# Tuning an antibody against a plasmid stabilization protein

The target was a plasmid stabilization protein from Verrucomicrobiota, or possibly one domain of it. The antibody's site was a mostly helical surface that mixed hydrophobic side chains with acidic residues and arginines.

Target sequence: MKPYVFHREADEEFLEALRYYARISPELGGRFYDEMEKLLGDVRKAPLRYRVIRQPVRRHLSEIFPYALFYVDRPEDVWVLAVAHFRRKPLYWTHRLG

Starting antibody Fv: VH: QVQLVQSGAEVKKPGSSVKVSCKASGYLERYSILHWVRQAPGQGLEWMGWIFFADGETQYNEKFKGRVTITADKSTSTAYMELSSLRSEDTAVYYCARLSYYNRYWGQGTTVTVSS VL: DIQMTQSPSSLSASVGDRVTITCKASQNINNVLAWYQQKPGKAPKSLISSASYLQSGVPSRFSGSGSGTDFTLTISSLQPEDFATYFCQQYGSNPLTFGQGTKVEIK

Predicted complex (target, then binder):
Amino acid sequence: MKPYVFHREADEEFLEALRYYARISPELGGRFYDEMEKLLGDVRKAPLRYRVIRQPVRRHLSEIFPYALFYVDRPEDVWVLAVAHFRRKPLYWTHRLG
Amino acid sequence: QVQLVQSGAEVKKPGSSVKVSCKASGYLERYSILHWVRQAPGQGLEWMGWIFFADGETQYNEKFKGRVTITADKSTSTAYMELSSLRSEDTAVYYCARLSYYNRYWGQGTTVTVSS
Amino acid sequence: DIQMTQSPSSLSASVGDRVTITCKASQNINNVLAWYQQKPGKAPKSLISSASYLQSGVPSRFSGSGSGTDFTLTISSLQPEDFATYFCQQYGSNPLTFGQGTKVEIK
Repeated sequence: MKPYVFHREADEEFLEALRYYARISPELGGRFYDEMEKLLGDVRKAPLRYRVIRQPVRRHLSEIFPYALFYVDRPEDVWVLAVAHFRRKPLYWTHRLG
Repeated sequence: QVQLVQSGAEVKKPGSSVKVSCKASGYLERYSILHWVRQAPGQGLEWMGWIFFADGETQYNEKFKGRVTITADKSTSTAYMELSSLRSEDTAVYYCARLSYYNRYWGQGTTVTVSS
Repeated sequence: DIQMTQSPSSLSASVGDRVTITCKASQNINNVLAWYQQKPGKAPKSLISSASYLQSGVPSRFSGSGSGTDFTLTISSLQPEDFATYFCQQYGSNPLTFGQGTKVEIK
């Protein structure tokens, strides 16, 4: 599978979300982890499958949690820009592109 | 695919400490919650605690609080469980486990024998 | 803490038999229950989560049912490789707790 790299702020978003659900219950923490693992796996297997929302950034939505992965398919890796709750403002992550 | 590889068997004297390692592989392992569970000979399974790799946050079973320390080195994807003030009843196989909702993975186990 | 009580503690059965193991939780755990198989000298192997969700690679002869406090693991046609000890486990609240196990012996 294609390698991946998390932007520092995406890393922080994933940890915060995972911690939030795990503190509610071991069951929810586990479900959220499995879902995020699935989403990242989907993107790594087929980086070009998911909708471009703003070139070059693509979005892959969870169907069971209110979260999406925002990522860029780079030659060497999948660059995860955001692990975003649906209530975040659209395009809040654009500064992460540089 | 997740693999959990634990350190080798240990023989310890009462009153000493043991530190067992568990190296996790697979994507997102840095963000995983890793559990420690032990099984004394002929006995059932007993949960000791868990750790987030990313920030080292832990929760412990009250039975072991004060004697168990769970830590992680996220750069090597390795968690550690240290049990202090060992007694003969701490003789057990110690497992690390990823107990996510749909997928549950166990390390191969580390036998710790406490004898005088 | 939520206590998990299994019945029976052991049983003997022949190849081809239908085997049923029960697990009772001391309080409502909805469906947040897992079943494990453990052979001597080996780590536990996950069979079922969410009371009835069969784990990948687990033969279809294994099934789970129940909700609330009463749960059942069923092996529809026992095979020689099913000789093992079986544990239930709740994972709805800390501390995570396990049943004491049911040893299945093949005649």

All structures and outcomes here came from computation, and no affinity was measured. A script chose the mutations, and each trial was compared with the parent sequence, the best design up to that point. Antibody residues are marked HC (heavy chain) or LC (light chain), and all others belong to the target. Numbering runs sequentially along each chain and follows no antibody scheme.

## Trial 1: HC F52L

HC F52L, in CDR-H2, made the modelled interaction much stronger and was carried forward. Leucine lay against target Leu18 and Arg19, just as phenylalanine had. The gains came elsewhere: HC Tyr27 formed hydrogen bonds to target Tyr33 and Arg44, and HC Ile33 reached Gly29. A smaller hydrophobic side chain may have let the neighbouring loop settle more favourably.

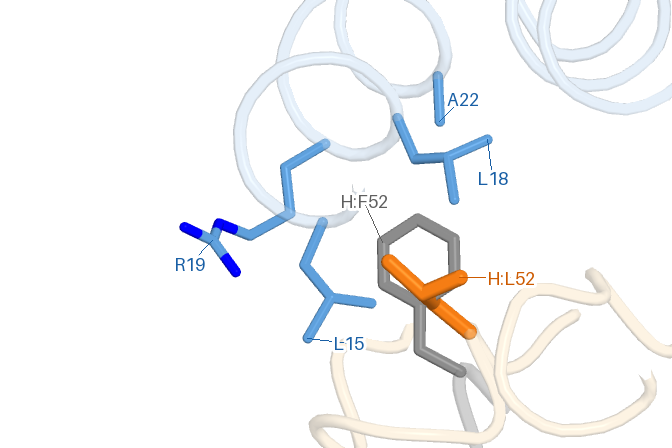
HC F52L beside target Leu18 and Arg19, with the old side chain in gray, the new one in orange and target residues in blue. Each close-up shows one of several predicted models, with close polar atoms joined by dashes; some don't hold up in repeat predictions, and the text doesn't count them.

## Trial 2: HC L28D/S100T

With HC L28D/S100T, the modelled interaction got weaker, and the pair was dropped. In CDR-H1, HC Leu28 had nestled among target Tyr4, Tyr33, Glu37 and Leu40, whereas aspartate offered only a hydrogen bond to Tyr4. In CDR-H3, threonine kept serine's hydrogen bond to Asp34 but leaned on Tyr33 instead of Gly30. A negative charge beside Glu37, in a largely hydrophobic patch, seems the likelier problem, although neither mutation was tested alone.

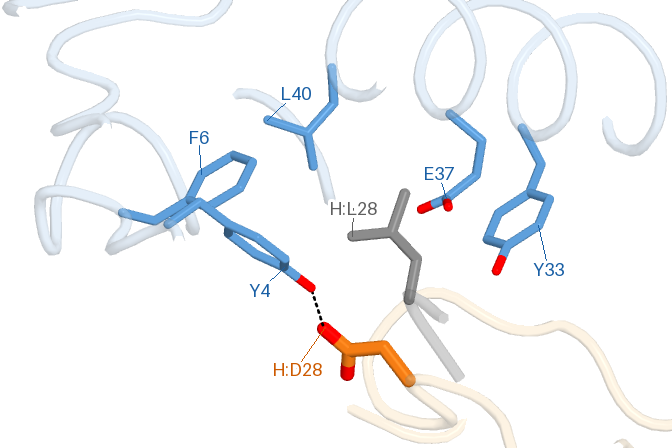
HC L28D with target Tyr4, Tyr33, Glu37 and Leu40.

## Trial 3: HC R30Y

HC R30Y, in CDR-H1, left the modelled interaction far weaker and was discarded. Arginine had formed a salt bridge with target Asp11, while tyrosine only grazed Asp11 and Leu15. The hydrogen bond from HC Tyr27 to Arg44 also disappeared. A neutral ring apparently could not replace the pairing of opposite charges.

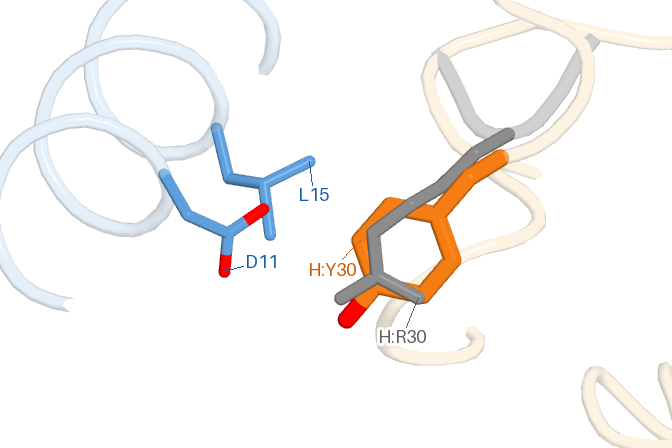
HC R30Y near target Asp11 and Leu15.

## Trial 4: HC Y102L

The modelled interaction weakened with HC Y102L in CDR-H3, so tyrosine stayed. The backbone hydrogen bond to target Asp34 survived, as such bonds often do when a side chain changes, but leucine lost the ring's close fit against that residue. Nearby contacts shifted, and HC Trp50 drew away from Ala22. The ring may have helped position the loop as well as covering Asp34.

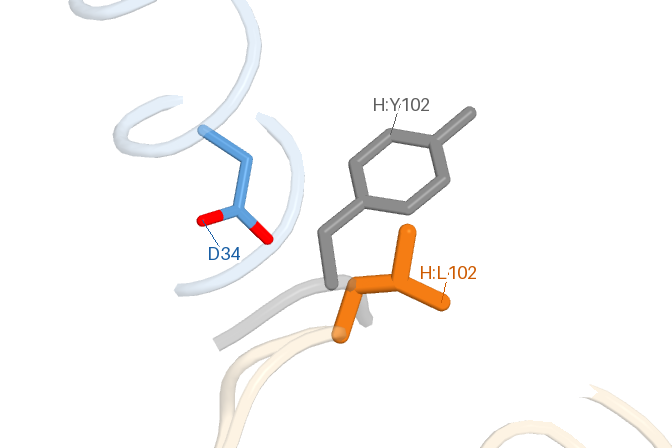
HC Y102L next to target Asp34.

## Trial 5: HC A54V

After HC A54V in CDR-H2, the modelled interaction was much weaker, and the parent sequence stood. Alanine had rested against target Leu15. The valine variant could not be placed reliably on the target, so its contacts offer no explanation. One possibility is that a branched side chain needed more room than this spot allowed.

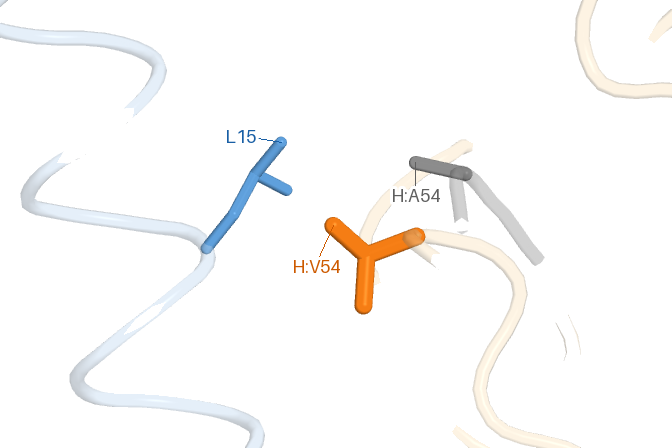
HC A54V with target Leu15.

## Trial 6: LC Y91W

LC Y91W, in CDR-L3, left the modelled interaction about the same and was not kept. Tryptophan preserved the contact with target Glu27, including a hydrogen bond between the two backbones, and also reached Pro26. The backbone bond, available to either residue, may have mattered more than ring size.

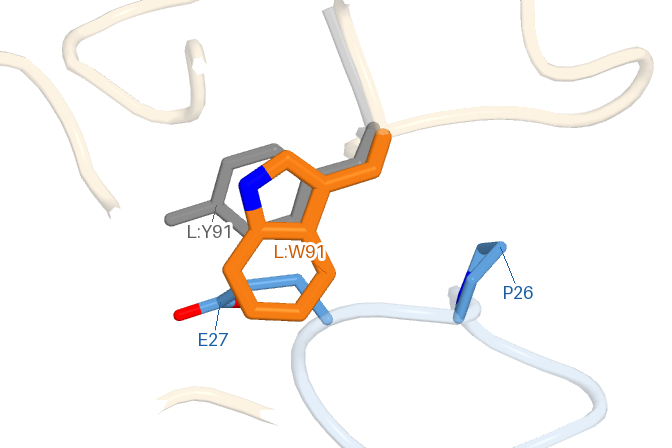
LC Y91W beside target Pro26 and Glu27.

## Trial 7: HC L28Y/LC G92Y

Together, HC L28Y/LC G92Y strengthened the modelled interaction, and both entered the parent sequence. HC Tyr28 kept leucine's contacts with target Tyr4, Glu37 and Leu40 and added a hydrogen bond to Arg44, although HC Tyr27 lost its own packing in that patch. In CDR-L3, LC Tyr92 only skimmed the area around Ser25 and Pro26, much as glycine had.

Meanwhile, HC Tyr101 gained contact with Glu27 and Gly30 and a hydrogen bond to Arg31. A ring with a polar tip plausibly suited the mixed surface around HC position 28, but the credit cannot be divided between the mutations.

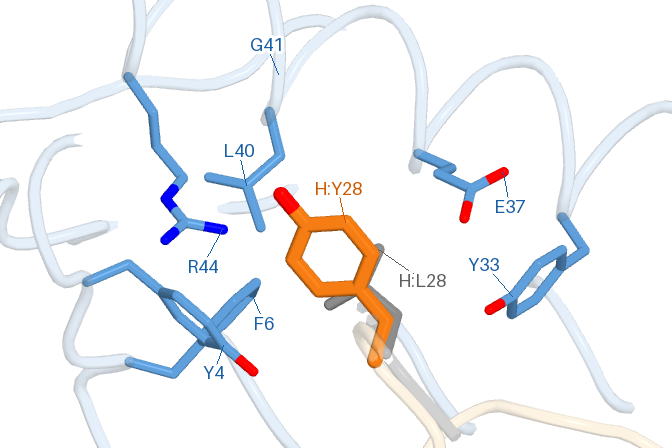
HC L28Y among target Tyr4, Tyr33, Glu37, Leu40 and Arg44.

## Trial 8: HC I33F

HC I33F, in CDR-H1, gave a stronger modelled interaction and was adopted. Isoleucine had hardly reached target Leu18 and Ala22, while phenylalanine sat against both and against Gly29. HC Asp55 also gained contact with Leu15 and Arg19, though CDR-H1 gave up backbone hydrogen bonds to target Tyr33. Alanine and glycine leave low spots on a helical surface, and the larger ring probably filled that space.

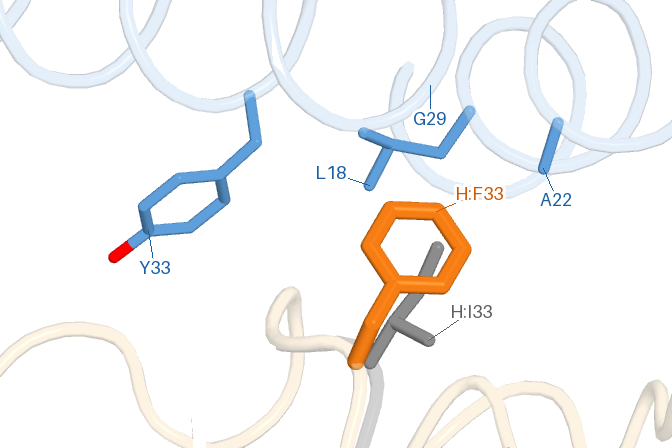
HC I33F with target Leu18, Ala22 and Gly29.

## Trial 9: HC Y28W/Y102A

The modelled interaction became far weaker with HC Y28W/Y102A, and neither mutation was retained. Tryptophan reached further hydrophobic residues, target Phe6, Phe14 and Met36, and bonded to Tyr4, but lost the hydrogen bond to Arg44. Alanine kept only the backbone bond to Asp34, and HC Arg98 lost its hydrogen bond to target Tyr33. Trial 4 suggests that removing the HC Tyr102 ring contributed, leaving tryptophan's own effect unknown.

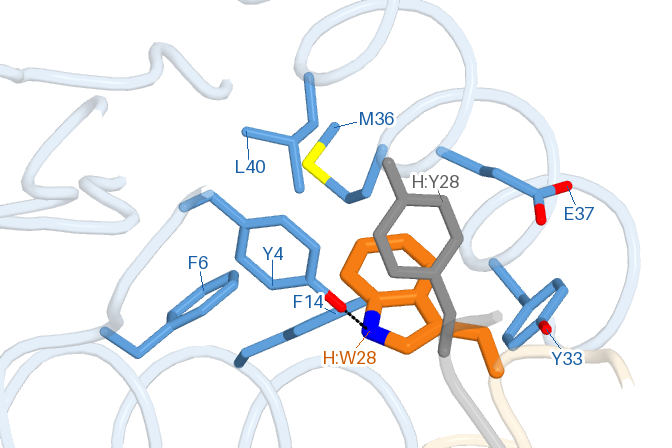
HC Y28W among target Tyr4, Phe6, Phe14, Tyr33 and Met36.

## Trial 10: HC R30Y

Tried on the updated parent sequence, HC R30Y made the modelled interaction weaker and was set aside. The salt bridge to target Asp11 again gave way to a glancing contact. Seeing this in two backgrounds supports the idea that the charge pair was useful.

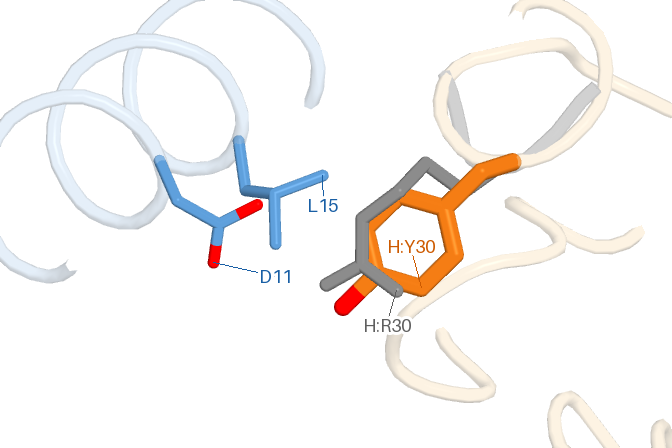
HC R30Y alongside target Asp11 and Leu15.

## Trial 11: HC Y31L

HC Y31L, in CDR-H1, sharply weakened the modelled interaction and went no further. Tyrosine had spanned target Phe6, Phe14, Leu15, Leu18 and Tyr33 while hydrogen bonding to Asp11. Leucine held on to just Phe14 and Leu15, and HC Tyr28 lost its bond to Arg44. Hydrophobicity alone seemed insufficient where a broad ring and a hydroxyl could both find partners.

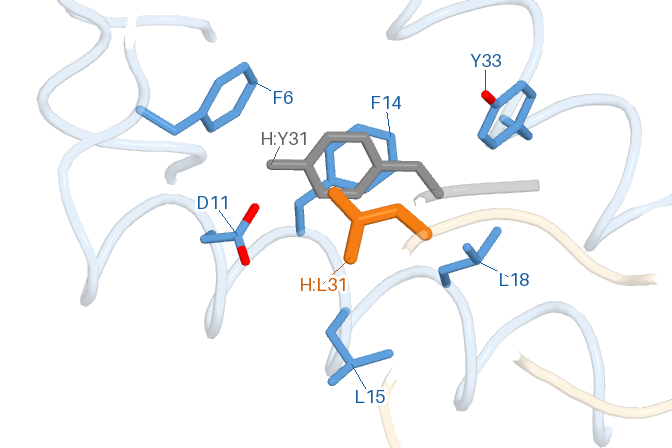
HC Y31L with target Phe6, Asp11, Phe14, Leu15, Leu18 and Tyr33.

## Trial 12: LC S93T

With LC S93T in CDR-L3, the modelled interaction was essentially unchanged, so serine remained. Both side chains merely brushed target Pro26. At this edge of the interface, threonine's extra methyl group apparently had little to do.

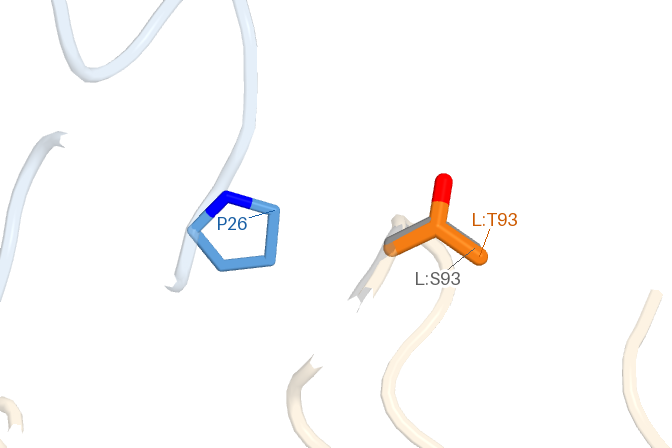
LC S93T near target Pro26.

## Trial 13: HC S32M

HC S32M, in CDR-H1, made no real difference to the modelled interaction and was not adopted. Despite being longer and more hydrophobic, methionine had only the same marginal contact with target Tyr33 as serine. The added bulk seemed to find no pocket to fill.

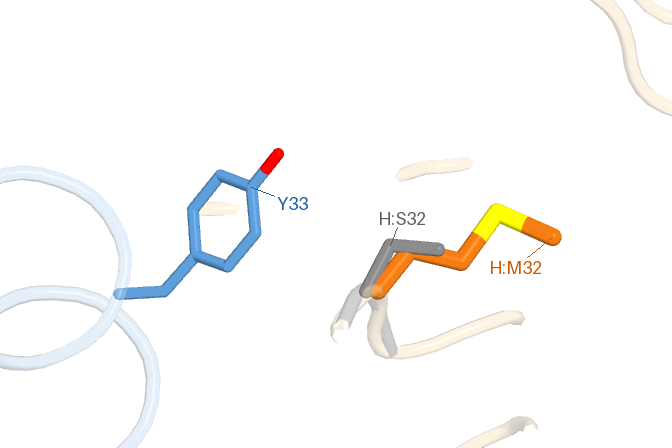
HC S32M next to target Tyr33.

## Trial 14: HC Y27R

HC Y27R, in CDR-H1, produced a weaker modelled interaction, leaving the parent sequence in place. Tyrosine had leaned against target Glu37. Arginine could in principle have paired with that acid, but it found no consistent partner. Neighbouring HC Tyr28 also lost contact with target Tyr33, Glu37 and Leu40, suggesting that HC Tyr27 helped support the loop.

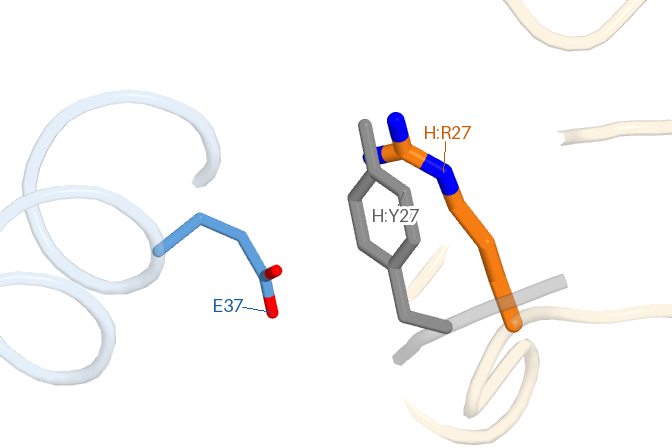
HC Y27R beside target Glu37.

## Trial 15: LC N94S

The modelled interaction held steady after LC N94S in CDR-L3, and the mutation was not carried forward. Asparagine had rested on target Pro26, which the shorter serine scarcely reached. That particular contact appeared to contribute little.

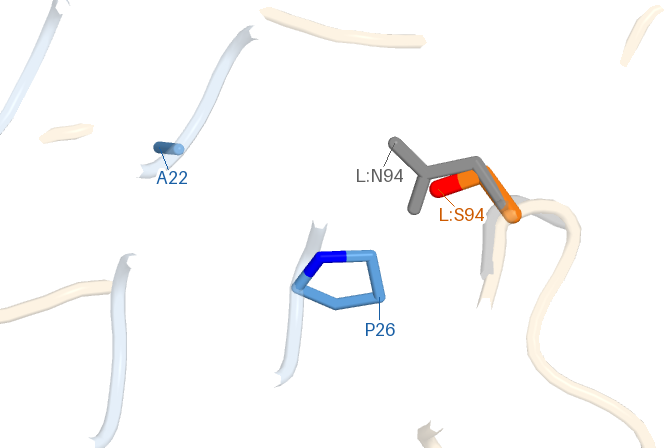
LC N94S with target Ala22 and Pro26.

## Trial 16: HC S100H/Y101E

HC S100H/Y101E, in CDR-H3, made the modelled interaction much weaker and was rejected. Histidine kept serine's contacts with target Tyr33 and Asp34 and added Gly30. Glutamate formed a salt bridge with Arg31 and retained the backbone bond to Asp34, but gave up tyrosine's packing across Glu27, Gly30 and Arg31. Losing the ring while adding an acid near Glu27 and Asp34 may have outweighed the salt bridge, though histidine could also have been responsible.

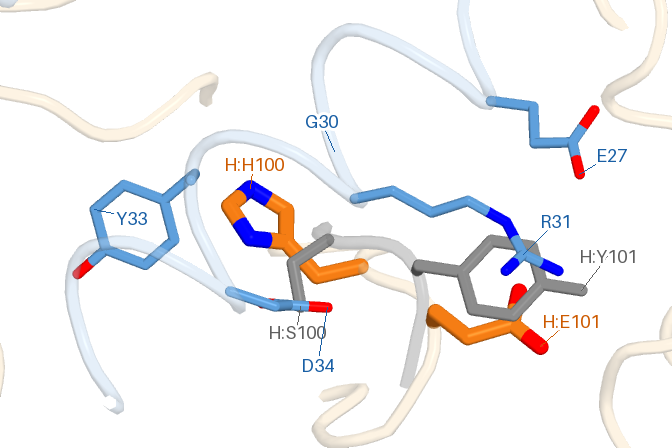
HC S100H/Y101E with target Glu27, Gly30, Arg31, Tyr33 and Asp34.

## Trial 17: HC F33Y

Under HC F33Y in CDR-H1, the modelled interaction got far weaker, so phenylalanine stayed. Tyrosine still met target Leu18 and Ala22 but lost Gly29. HC Tyr31 also parted from Leu18, and HC Trp50 from Ala22. The only addition was a hydroxyl, which probably crowded this nonpolar space or was buried without a hydrogen-bond partner.

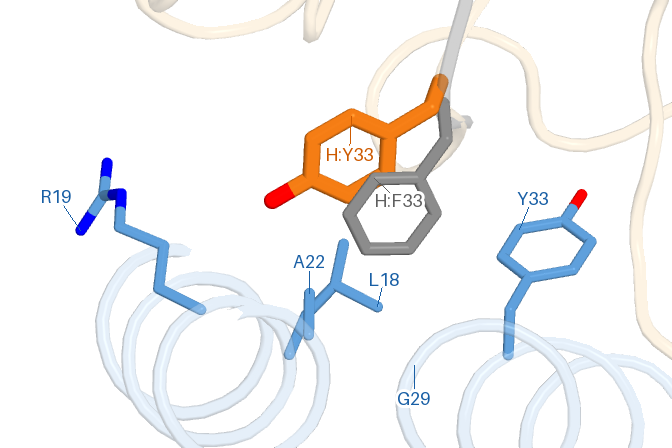
HC F33Y among target Leu18, Ala22 and Gly29.

## The resulting design

The best design emerged in trial 8 and carried HC L28Y/I33F/F52L with LC G92Y. Its modelled interaction was much stronger than that of the starting antibody, and its interface was predicted with confidence.

Final sequence: VH: QVQLVQSGAEVKKPGSSVKVSCKASGYYERYSFLHWVRQAPGQGLEWMGWILFADGETQYNEKFKGRVTITADKSTSTAYMELSSLRSEDTAVYYCARLSYYNRYWGQGTTVTVSS VL: DIQMTQSPSSLSASVGDRVTITCKASQNINNVLAWYQQKPGKAPKSLISSASYLQSGVPSRFSGSGSGTDFTLTISSLQPEDFATYFCQQYYSNPLTFGQGTKVEIK

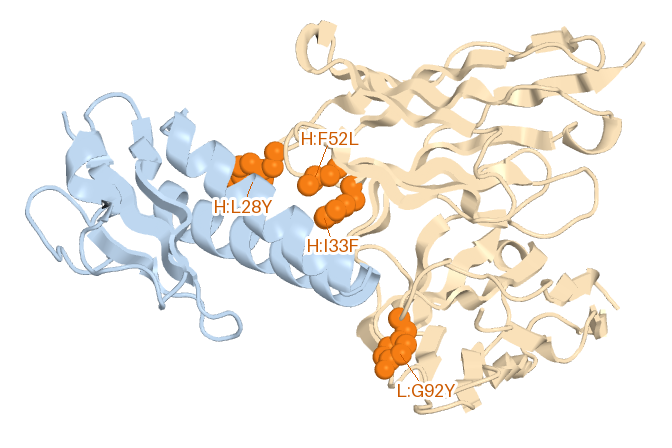
The whole final complex, with the target in pale blue, the antibody in pale orange and side chains that differ from the start as orange spheres.

## What this target wants from a binder

The predictions favoured an interface led by the heavy chain, with closely fitted side chains over the target's hydrophobic patch. That meant tyrosine at HC 31 to span Phe14, Leu15 and Leu18, phenylalanine at HC 33 over Ala22 and Gly29, leucine at HC 52 and a small alanine at HC 54.

Around that core, they favoured arginine at HC 30 opposite Asp11, and tyrosines at HC 27 and HC 102 against Glu37 and Asp34. Tyrosines at HC 28 and HC 101 also looked suitable, though those positions were only changed in pairs. HC Asp55 and HC Glu57 formed modelled salt bridges with Arg19 and Arg23 but were never varied.

The predictions argued against adding a hydroxyl at HC 33, branching at HC 54, removing the charge at HC 30 or trading the heavy chain's contacting tyrosines for nonaromatic residues. They were largely indifferent to the substitutions tried at HC 32 and LC 91, 93 and 94, which suggests more freedom at those positions than in the core.